Client: The target is an EthD family reductase from Chloroflexota: MHKLSILFESPENEQAFQLGWQKFLGLAEKMPGLRRETVSRVERVLFGKSEGELVLIHELLFDSKEALDAAMQSPEGQAAGTFLQSFTGGRVVLLLAEHMEAGAGDFRKNTLVTSPGASDAAANPGEPATTE

The starting binder is an antibody Fv: VH: QVQLTESGPGLVAPSQSLSITCTVSGFSLTSNEVHWVRQPPGKGLEWLVVIWQDGSADYNSALKSRLSISKDNSKSQVFLKMNSLQTDDTAMYYCARLDYKSYWGQGTTLTVSS VL: DIELTQSPATLSVTPGDSVSLSCRASQSLEIALHWYQQKSHESPRLLIKYATQLESGIPSRFSGSGSGTDFTLSINSVETEDFGMYFCQQNPWGRSTFGGGTKLEIK

Predicted starting complex, target first:
């Protein structure tokens, strides 16, 4: 899967940001091929340096890079991208990334399987080293 | 200090191919995108293409069939190729970063003439 | 694709005049419209971002206004160093579009 990761910086006007973000949600959900979206509210920055204080992480997940590219080029994607810039005033970090994840059941096989009968479970780039 | 510098052939015959290079310093191509923009004499700016950190690209749809872009991260160089040149491809060619700050090269002139 | 239409194509003025340059978008940009200046034999320079925000180091005689589809760049009391080309630009998801430009020239 591939995703847009949208990292919002602390707004100067919280109420205006919330109204704008609600409108952005509506625009983003119209993007063709959107499979899943996630929202994370940042409570603390535990370690690391960043240019601005991050407060919200909004991710839009698609089946492939091609699906994501097509969504961004669509009329719906163009409207969403234009509005994202407008309501944030550019106080945002926008990332296009490959998305990889593992469930708790997948962790069971992290014993560094160099043993016989272990074909390299990490043969595919970006997959966890764990196997089931 | 961010710098971008274009270099190219200057004069090319019609129907041939353009190859121009953007050499960058003060930033890494693994962390930043690079755009190409052209300007015909006495006319406006036309955006051509962006190459992203991962080497993927988005092209101006009207020119996509004739454009290709690539880079060498270790040499800090971006390469633009345009095929099937015509006289109306005569322009100044710029490489740039167009994030929330803009950084532009000085440009390199291409003349397409027999 | 979003089209940007600038008018007039050429504007001839005397130093000291005040002027307004227009940019119209084929669909709403809200405030996501930026302005560039290009003097003769120079690379473009960002003047204004997000319709109204002056870039650092830009003289206060420059101002921007508008939202949606209609935008204006204003220069109060034009100086001789202001002559050149002016472009509007938009860039959703990092893909750029420029307007055709307005040439500001001495009368």
């Amino acid at each position: 899967m591939h995703k847009l990761s949208i990292l919002f910086e602390s707004p100067e006007n919280e109420q205006a940001f919330q109204l704008g973000w609600q409108k952005f949600l509506g625009l983003a959900e119209k993007m063709p091929g959107l499979r899943r979206e996630t929202v994370s509210r940042v409570e603390r920055v535990l370690f690391g340096k960043s240019e601005g204080e991050l407060v919200l992480i909004h991710e839009l997940l698609f089946d492939s890079k091609e699906a994501l590219d097509a969504a961004m080029q669509s009329p719906e994607g163009q409207a969403a991208g234009t509005f994202l810039q407008s309501f944030t005033g550019g106080r945002v970090v926008l990332l296009l990334a490959e998305h990889m994840e593992a469930g708790a059941g997948d962790f069971r096989k992290n014993t560094l399987v160099t043993s016989p009968g272990a074909s390299d479970a990490a043969a595919n780039p970006g997959e966890p080293a764990t196997t089931e | 200090q961010v710098q971008l510098t274009e270099s190219g052939p200057g004069l090319v015959a019609p129907s041939q191919s353009l190859s121009i290079t953007c050499t960058v310093s003060g930033f890494s191509l693994t962390s930043n995108e690079v755009h190409w923009v052209r300007q015909p004499p006495g006319k406006g700016l036309e955006w051509l293409v962006v190459i992203w950190q991962d080497g993927s690209a988005d092209y101006n749809s009207a020119l996509k069939s004739r454009l290709s872009i690539s880079k060498d991260n270790s040499k800090s160089q971006v390469f633009l190729k345009m095929n099937s040149l015509q006289t109306d491809d005569t322009a100044m060619y710029y490489c740039a970063r167009l994030d929330y700050k803009s950084y532009w090269g000085q440009g390199t002139t291409l003349t397409v003439s027999s | 694709d979003i089209e940007l239409t600038q008018s007039p194509a050429t504007l001839s003025v005397t130093p000291g005049d005040s002027v307004s340059l227009s940019c119209r978008a084929s669909q709403s940009l809200e405030i996501a419209l930026h302005w560039y200046q290009q003097k003769s034999h120079e690379s473009p320079r960002l003047l204004i971002k997000y319709a109204t925000q002056l870039e650092s180091g830009i003289p206060s005689r420059f101002s921007g206004s508008g939202s949606g589809t209609d935008f204006t760049l204003s220069i109060n009391s034009v100086e001789t160093e202001d002559f050149g080309m002016y472009f509007c630009q938009q860039n959703p998801w990092g893909r750029s579009t420029f307007g055709g430009g307005t040439k500001l020239e001495i009368k």

Where do they meet?

Consultant: Mainly along the target's helical stretch from Gly77 to Ser86 and the following loop at Gly89 and Gly90. Light-chain Trp93 lies among target Leu4, Met72, Leu84 and Leu94, while heavy-chain Asp54 and Ser56 engage target Lys65. Numbering is sequential along each chain. All structures and binding changes here are predictions, not measurements.

Client: What does light-chain P92Y+W93F do?

Consultant: It is predicted to be damaging. Light-chain Pro92 originally rests against target Gly81, and Trp93 both fills its hydrophobic pocket and hydrogen-bonds to the target Gly77 backbone. The mutant cannot be placed reliably. Phenylalanine is smaller and lacks the ring NH, which may matter, but either substitution could be responsible.

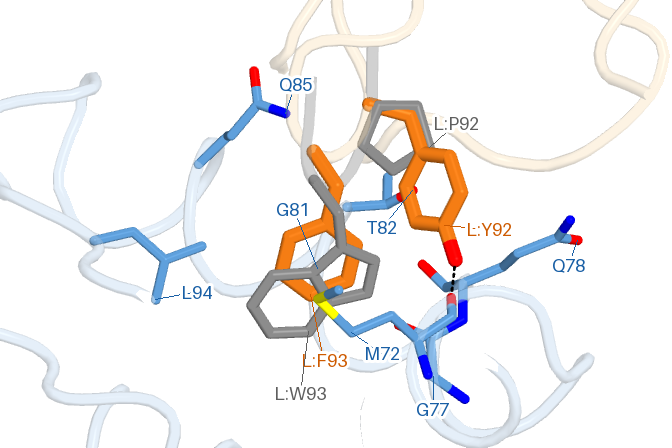
Light-chain P92Y+W93F near target Met72, Gly77 and Gly81, with old side chains gray, new ones orange and target residues blue. Throughout, dashed lines are the polar contacts of just the one model drawn; the discussion ignores those that don't recur across predictions.

Client: And heavy-chain S56K?

Consultant: This mutant is a poorer predicted binder. Serine hydrogen-bonds to target Lys65, whereas lysine yields no trustworthy arrangement of the complex. Repulsion between neighboring positive charges is a plausible cause.

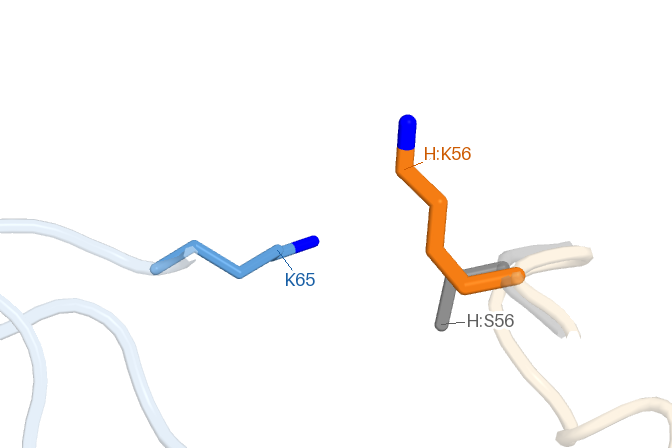
Heavy-chain S56K beside target Lys65.

Client: How about heavy-chain S56Q + light-chain I31S?

Consultant: The pair is predicted to be harmless, without benefit. Heavy-chain Gln56 only grazes target Lys65, giving up the hydrogen bond. Light-chain Ser31 keeps the backbone bond to target Ser86 and replaces isoleucine's packing with another hydrogen bond. The starting sequence remains the working design.

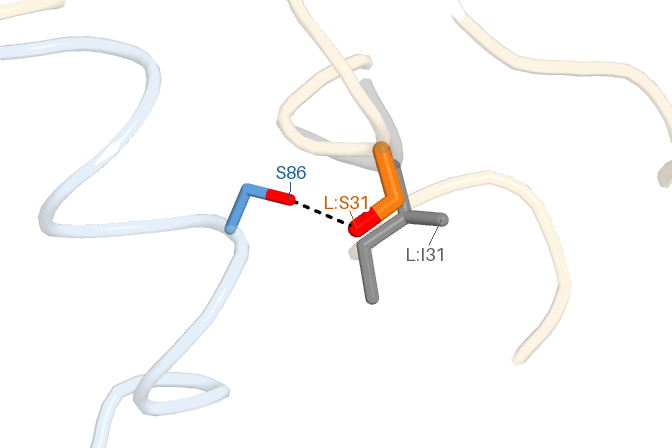
Light-chain I31S beside target Ser86.

Client: What happens with light-chain A32S?

Consultant: It is computed to be neutral and is not kept. Alanine's contact with target Ser86 gives way to hydrogen bonds with Thr82 and Ser86, while light-chain Tyr50 loses its bond to the target Gly90 backbone. The new bonds may merely repay the cost of taking a hydroxyl out of water.

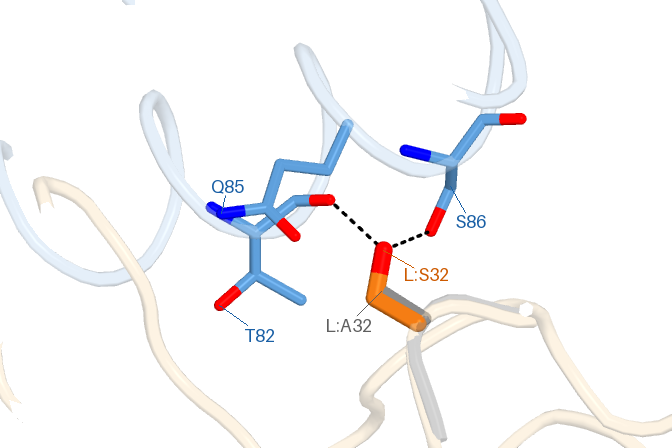
Light-chain A32S with target Thr82, Gln85 and Ser86.

Client: And heavy-chain Y100L?

Consultant: Predicted binding is about the same, so tyrosine stays. Tyrosine skims target Gly90 and Val92, and leucine settles against Gly90. That small nonpolar contact apparently adds little.

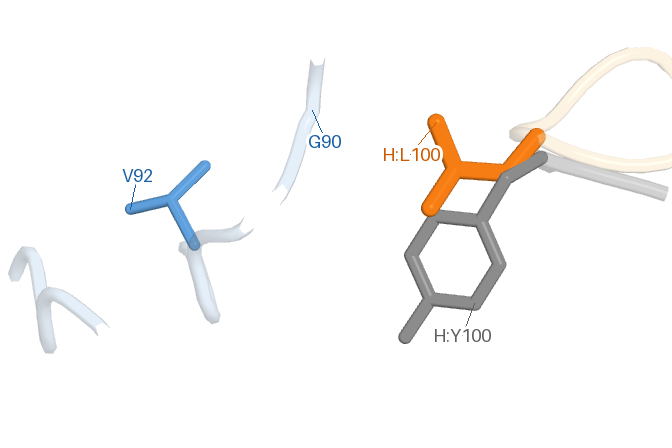
Heavy-chain Y100L near target Gly90 and Val92.

Client: What about heavy-chain S56W?

Consultant: It is predicted to be tolerated, with no gain, and is set aside. Tryptophan trades serine's hydrogen bond for contact with target Lys65, Glu66 and Asp69, and light-chain Tyr50 again loses its bond to target Gly90. Such a charged patch probably offers a large ring little reward.

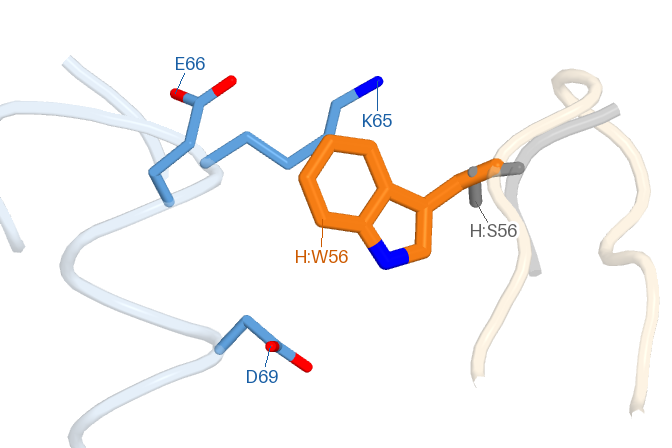
Heavy-chain S56W with target Lys65, Glu66 and Asp69.

Client: How does light-chain P92F fare?

Consultant: It ties with the working design in silico and is not adopted. Where proline meets target Gly81, phenylalanine reaches Met72, Gln73, Gly77 and Gln78. However, light-chain Leu29, Ala32 and Asn91 lose contacts along the target helix, so gains and losses may cancel.

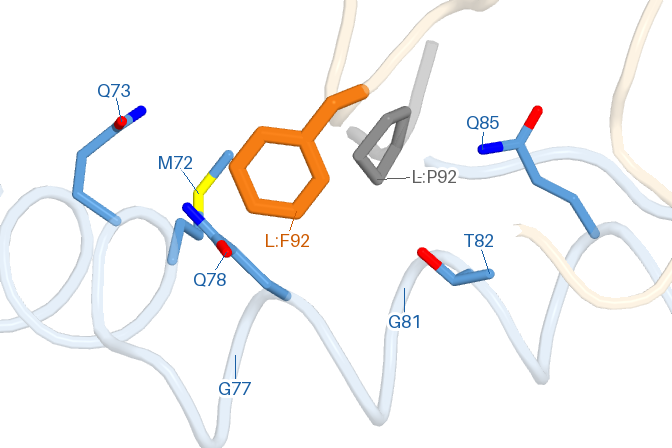
Light-chain P92F near target Met72, Gln73, Gly77, Gln78 and Gly81.

Client: And light-chain N91F?

Consultant: The substitution is computed to make little difference, so asparagine stays. The backbone hydrogen bond to target Gln85 survives, and ring packing replaces the side-chain bond, seemingly an even exchange.

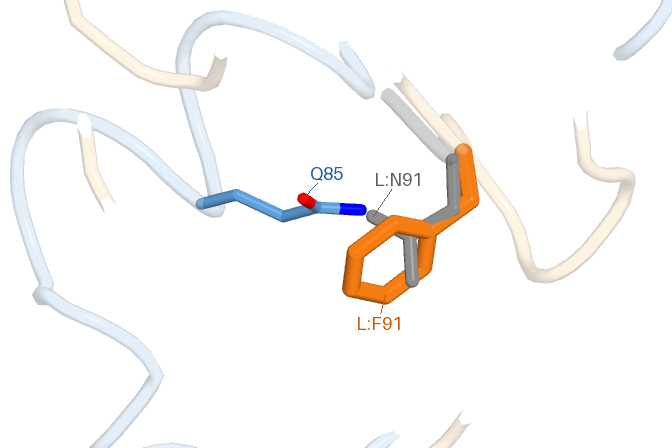
Light-chain N91F beside target Gln85.

Client: What does heavy-chain Y100R do?

Consultant: It is predicted to be advantageous. Tyrosine hardly reaches the target, but arginine forms salt bridges with target Glu9 and Glu51 and hydrogen-bonds to the Val92 backbone. Since leucine brings nothing here, the likely benefit is a long, positive side chain meeting an acidic patch. This mutant becomes the working design.

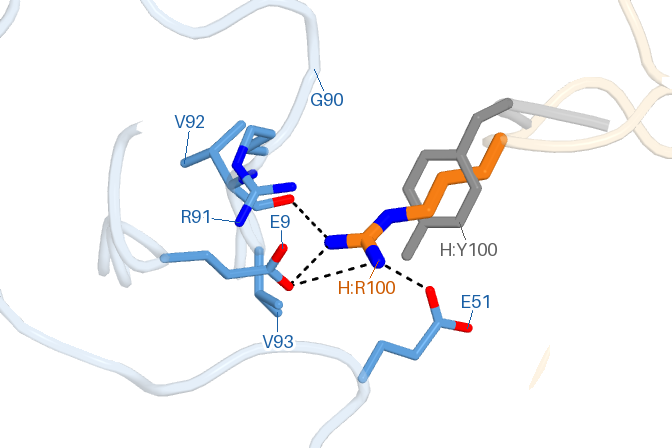
Heavy-chain Y100R with target Glu9, Glu51 and Val92.

Client: How about heavy-chain D54E?

Consultant: It is predicted to be harmless but no better, and is left out. Either acid forms a salt bridge with target Lys65, suggesting that the extra length is unimportant.

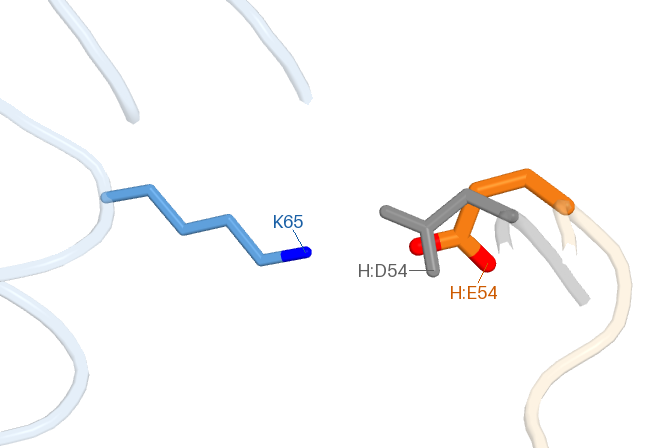
Heavy-chain D54E beside target Lys65.

Client: And light-chain P92V?

Consultant: It outperforms the working design in silico and is carried forward. Valine touches target Gly81 and Thr82, as proline does by this stage, so the local contacts do not explain the gain. Elsewhere, light-chain Trp93 and Arg95 gain hydrogen bonds to the target's Met72 backbone and Gln73, respectively. Heavy-chain Asp58 no longer sits near the like-charged target Asp69, though light-chain Glu30 loses its salt bridge to target Lys23. Removing proline's constraint may let the loop settle differently, with valine avoiding phenylalanine's bulk.

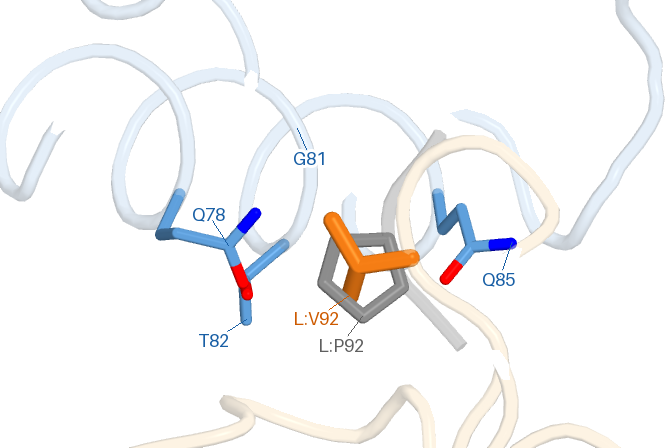
Light-chain P92V near target Gly81 and Thr82.

Client: What happens with light-chain I31T+A32V?

Consultant: The pair is computed to be favorable and joins the working design. Light-chain Thr31 keeps the backbone bond to target Ser86 and swaps isoleucine's packing for a hydrogen bond. Light-chain Val32 lies against target Thr82, Gln85 and Ser86, whereas alanine at this stage touches Gln85 and bonds to Ser86 through its backbone. Light-chain Asn91 and Trp93 also gain backbone bonds to target Gln85, while heavy-chain Ser56 releases target Lys65. A closer fit along the helix is plausible, but neither substitution can be credited alone.

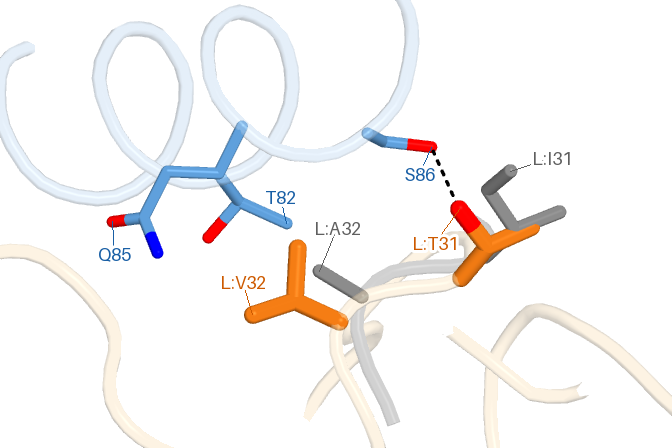
Light-chain I31T+A32V with target Thr82, Gln85 and Ser86.

Client: What about light-chain T31G?

Consultant: It underperforms in silico, so threonine stays. Glycine retains the backbone bond to target Ser86 but loses the side-chain bond. Isoleucine, serine and threonine all engage that residue through their side chains, so leaving the space empty, or loosening the loop, may be the cost.

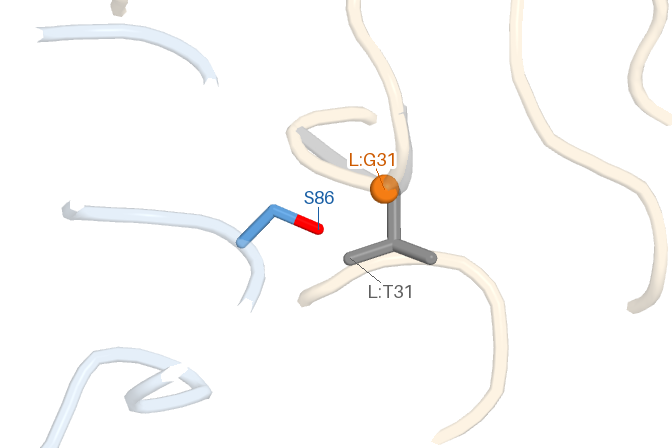
Light-chain T31G beside target Ser86.

Client: And heavy-chain R100Y?

Consultant: The reversion is predicted to be harmful, and arginine is retained. The salt bridge to target Glu9 and the bond to the Val92 backbone disappear, leaving tyrosine just brushing target Glu51. This supports the inference that arginine's polar contacts matter.

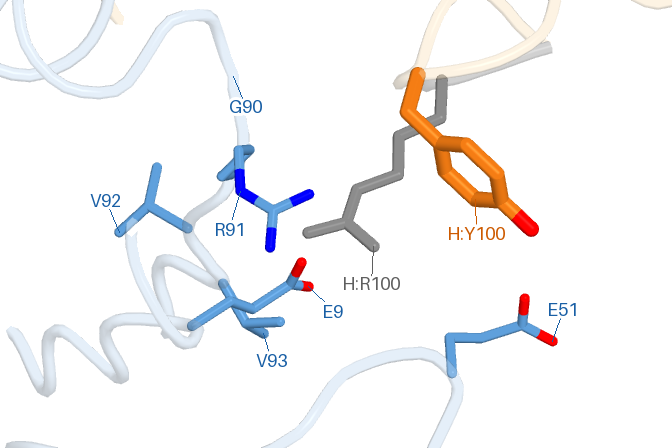
Heavy-chain R100Y with target Glu9, Glu51 and Val92.

Client: How does light-chain S28N+Y50S fare?

Consultant: It is computed to be unfavorable and is dropped. Light-chain position 28 stays at the fringe of target Thr82 with either residue. Light-chain Tyr50 covers target Gln85, Gly89 and Gly90, whereas serine reaches only Gly89, albeit with a hydrogen bond to its backbone. Lost aromatic coverage is the likelier cause, though the pair does not isolate it.

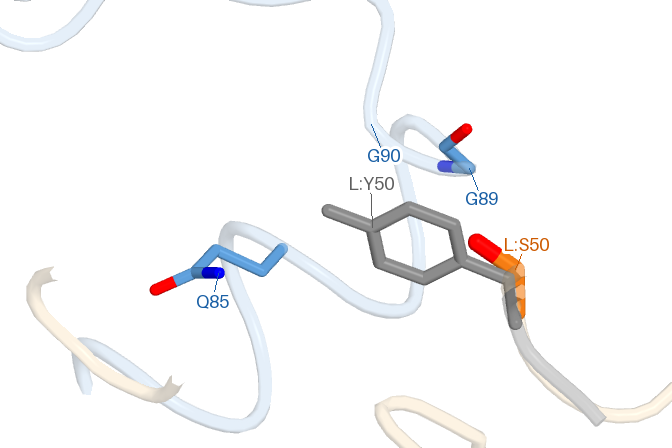
Light-chain Y50S near target Gln85, Gly89 and Gly90.

Client: What does light-chain V32H+W93T do?

Consultant: This mutant is a far poorer predicted binder. In the working design, light-chain Val32 fits against the target helix and Trp93 nestles among target Leu4, Met72, Gly77, Gly81 and Leu94. With both replaced, no dependable binding geometry emerges. Threonine may leave the pocket empty and histidine may crowd the helix, but their effects cannot be separated.

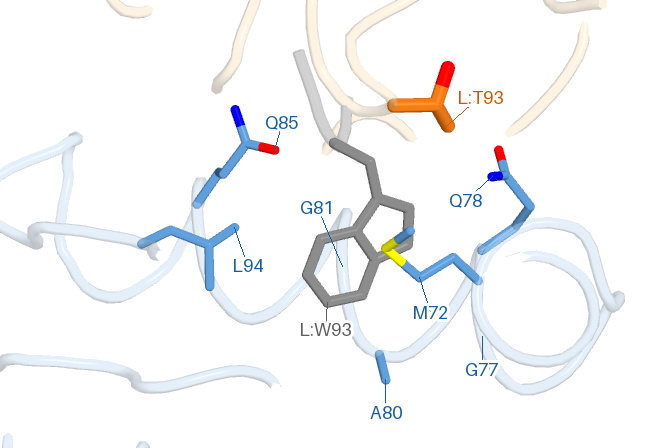
Light-chain W93T, laid onto the working design's pose, near target Met72, Gly77, Gly81 and Leu94.

Client: Which design comes out best overall?

Consultant: The one with heavy-chain Y100R and light-chain I31T+A32V+P92V. It is a far better predicted binder than the start, and its interface is modelled with confidence.

Its sequence is: VH: QVQLTESGPGLVAPSQSLSITCTVSGFSLTSNEVHWVRQPPGKGLEWLVVIWQDGSADYNSALKSRLSISKDNSKSQVFLKMNSLQTDDTAMYYCARLDRKSYWGQGTTLTVSS VL: DIELTQSPATLSVTPGDSVSLSCRASQSLETVLHWYQQKSHESPRLLIKYATQLESGIPSRFSGSGSGTDFTLSINSVETEDFGMYFCQQNVWGRSTFGGGTKLEIK

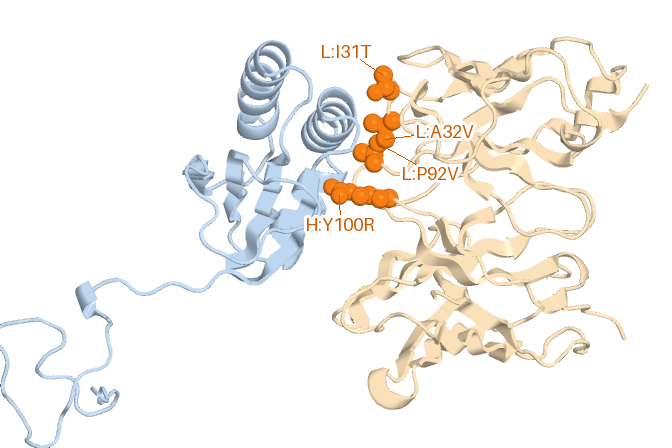
The whole final complex, with the target pale blue, the binder pale orange and side chains that differ from the start as orange spheres.

Client: So what does this target want from a binder?

Consultant: The predictions favor a light chain fitted closely to the target helix. That means tryptophan at light-chain 93 for the hydrophobic pocket, compact valine at 92, and threonine and valine together at 31 and 32 near target Ser86. Light-chain Tyr50 supplies a flat ring over the target's glycine-rich loop. On the heavy chain, they favor complementary charges: Arg100 toward target Glu9, and either acid at 54 toward target Lys65.

They disfavor lysine at heavy-chain 56, glycine at light-chain 31, and the paired substitutions that shrink light-chain Trp93 or Tyr50. Added aromatic bulk at heavy-chain 56 or light-chain 91 or 92 brings no predicted gain, even where it touches more of the target.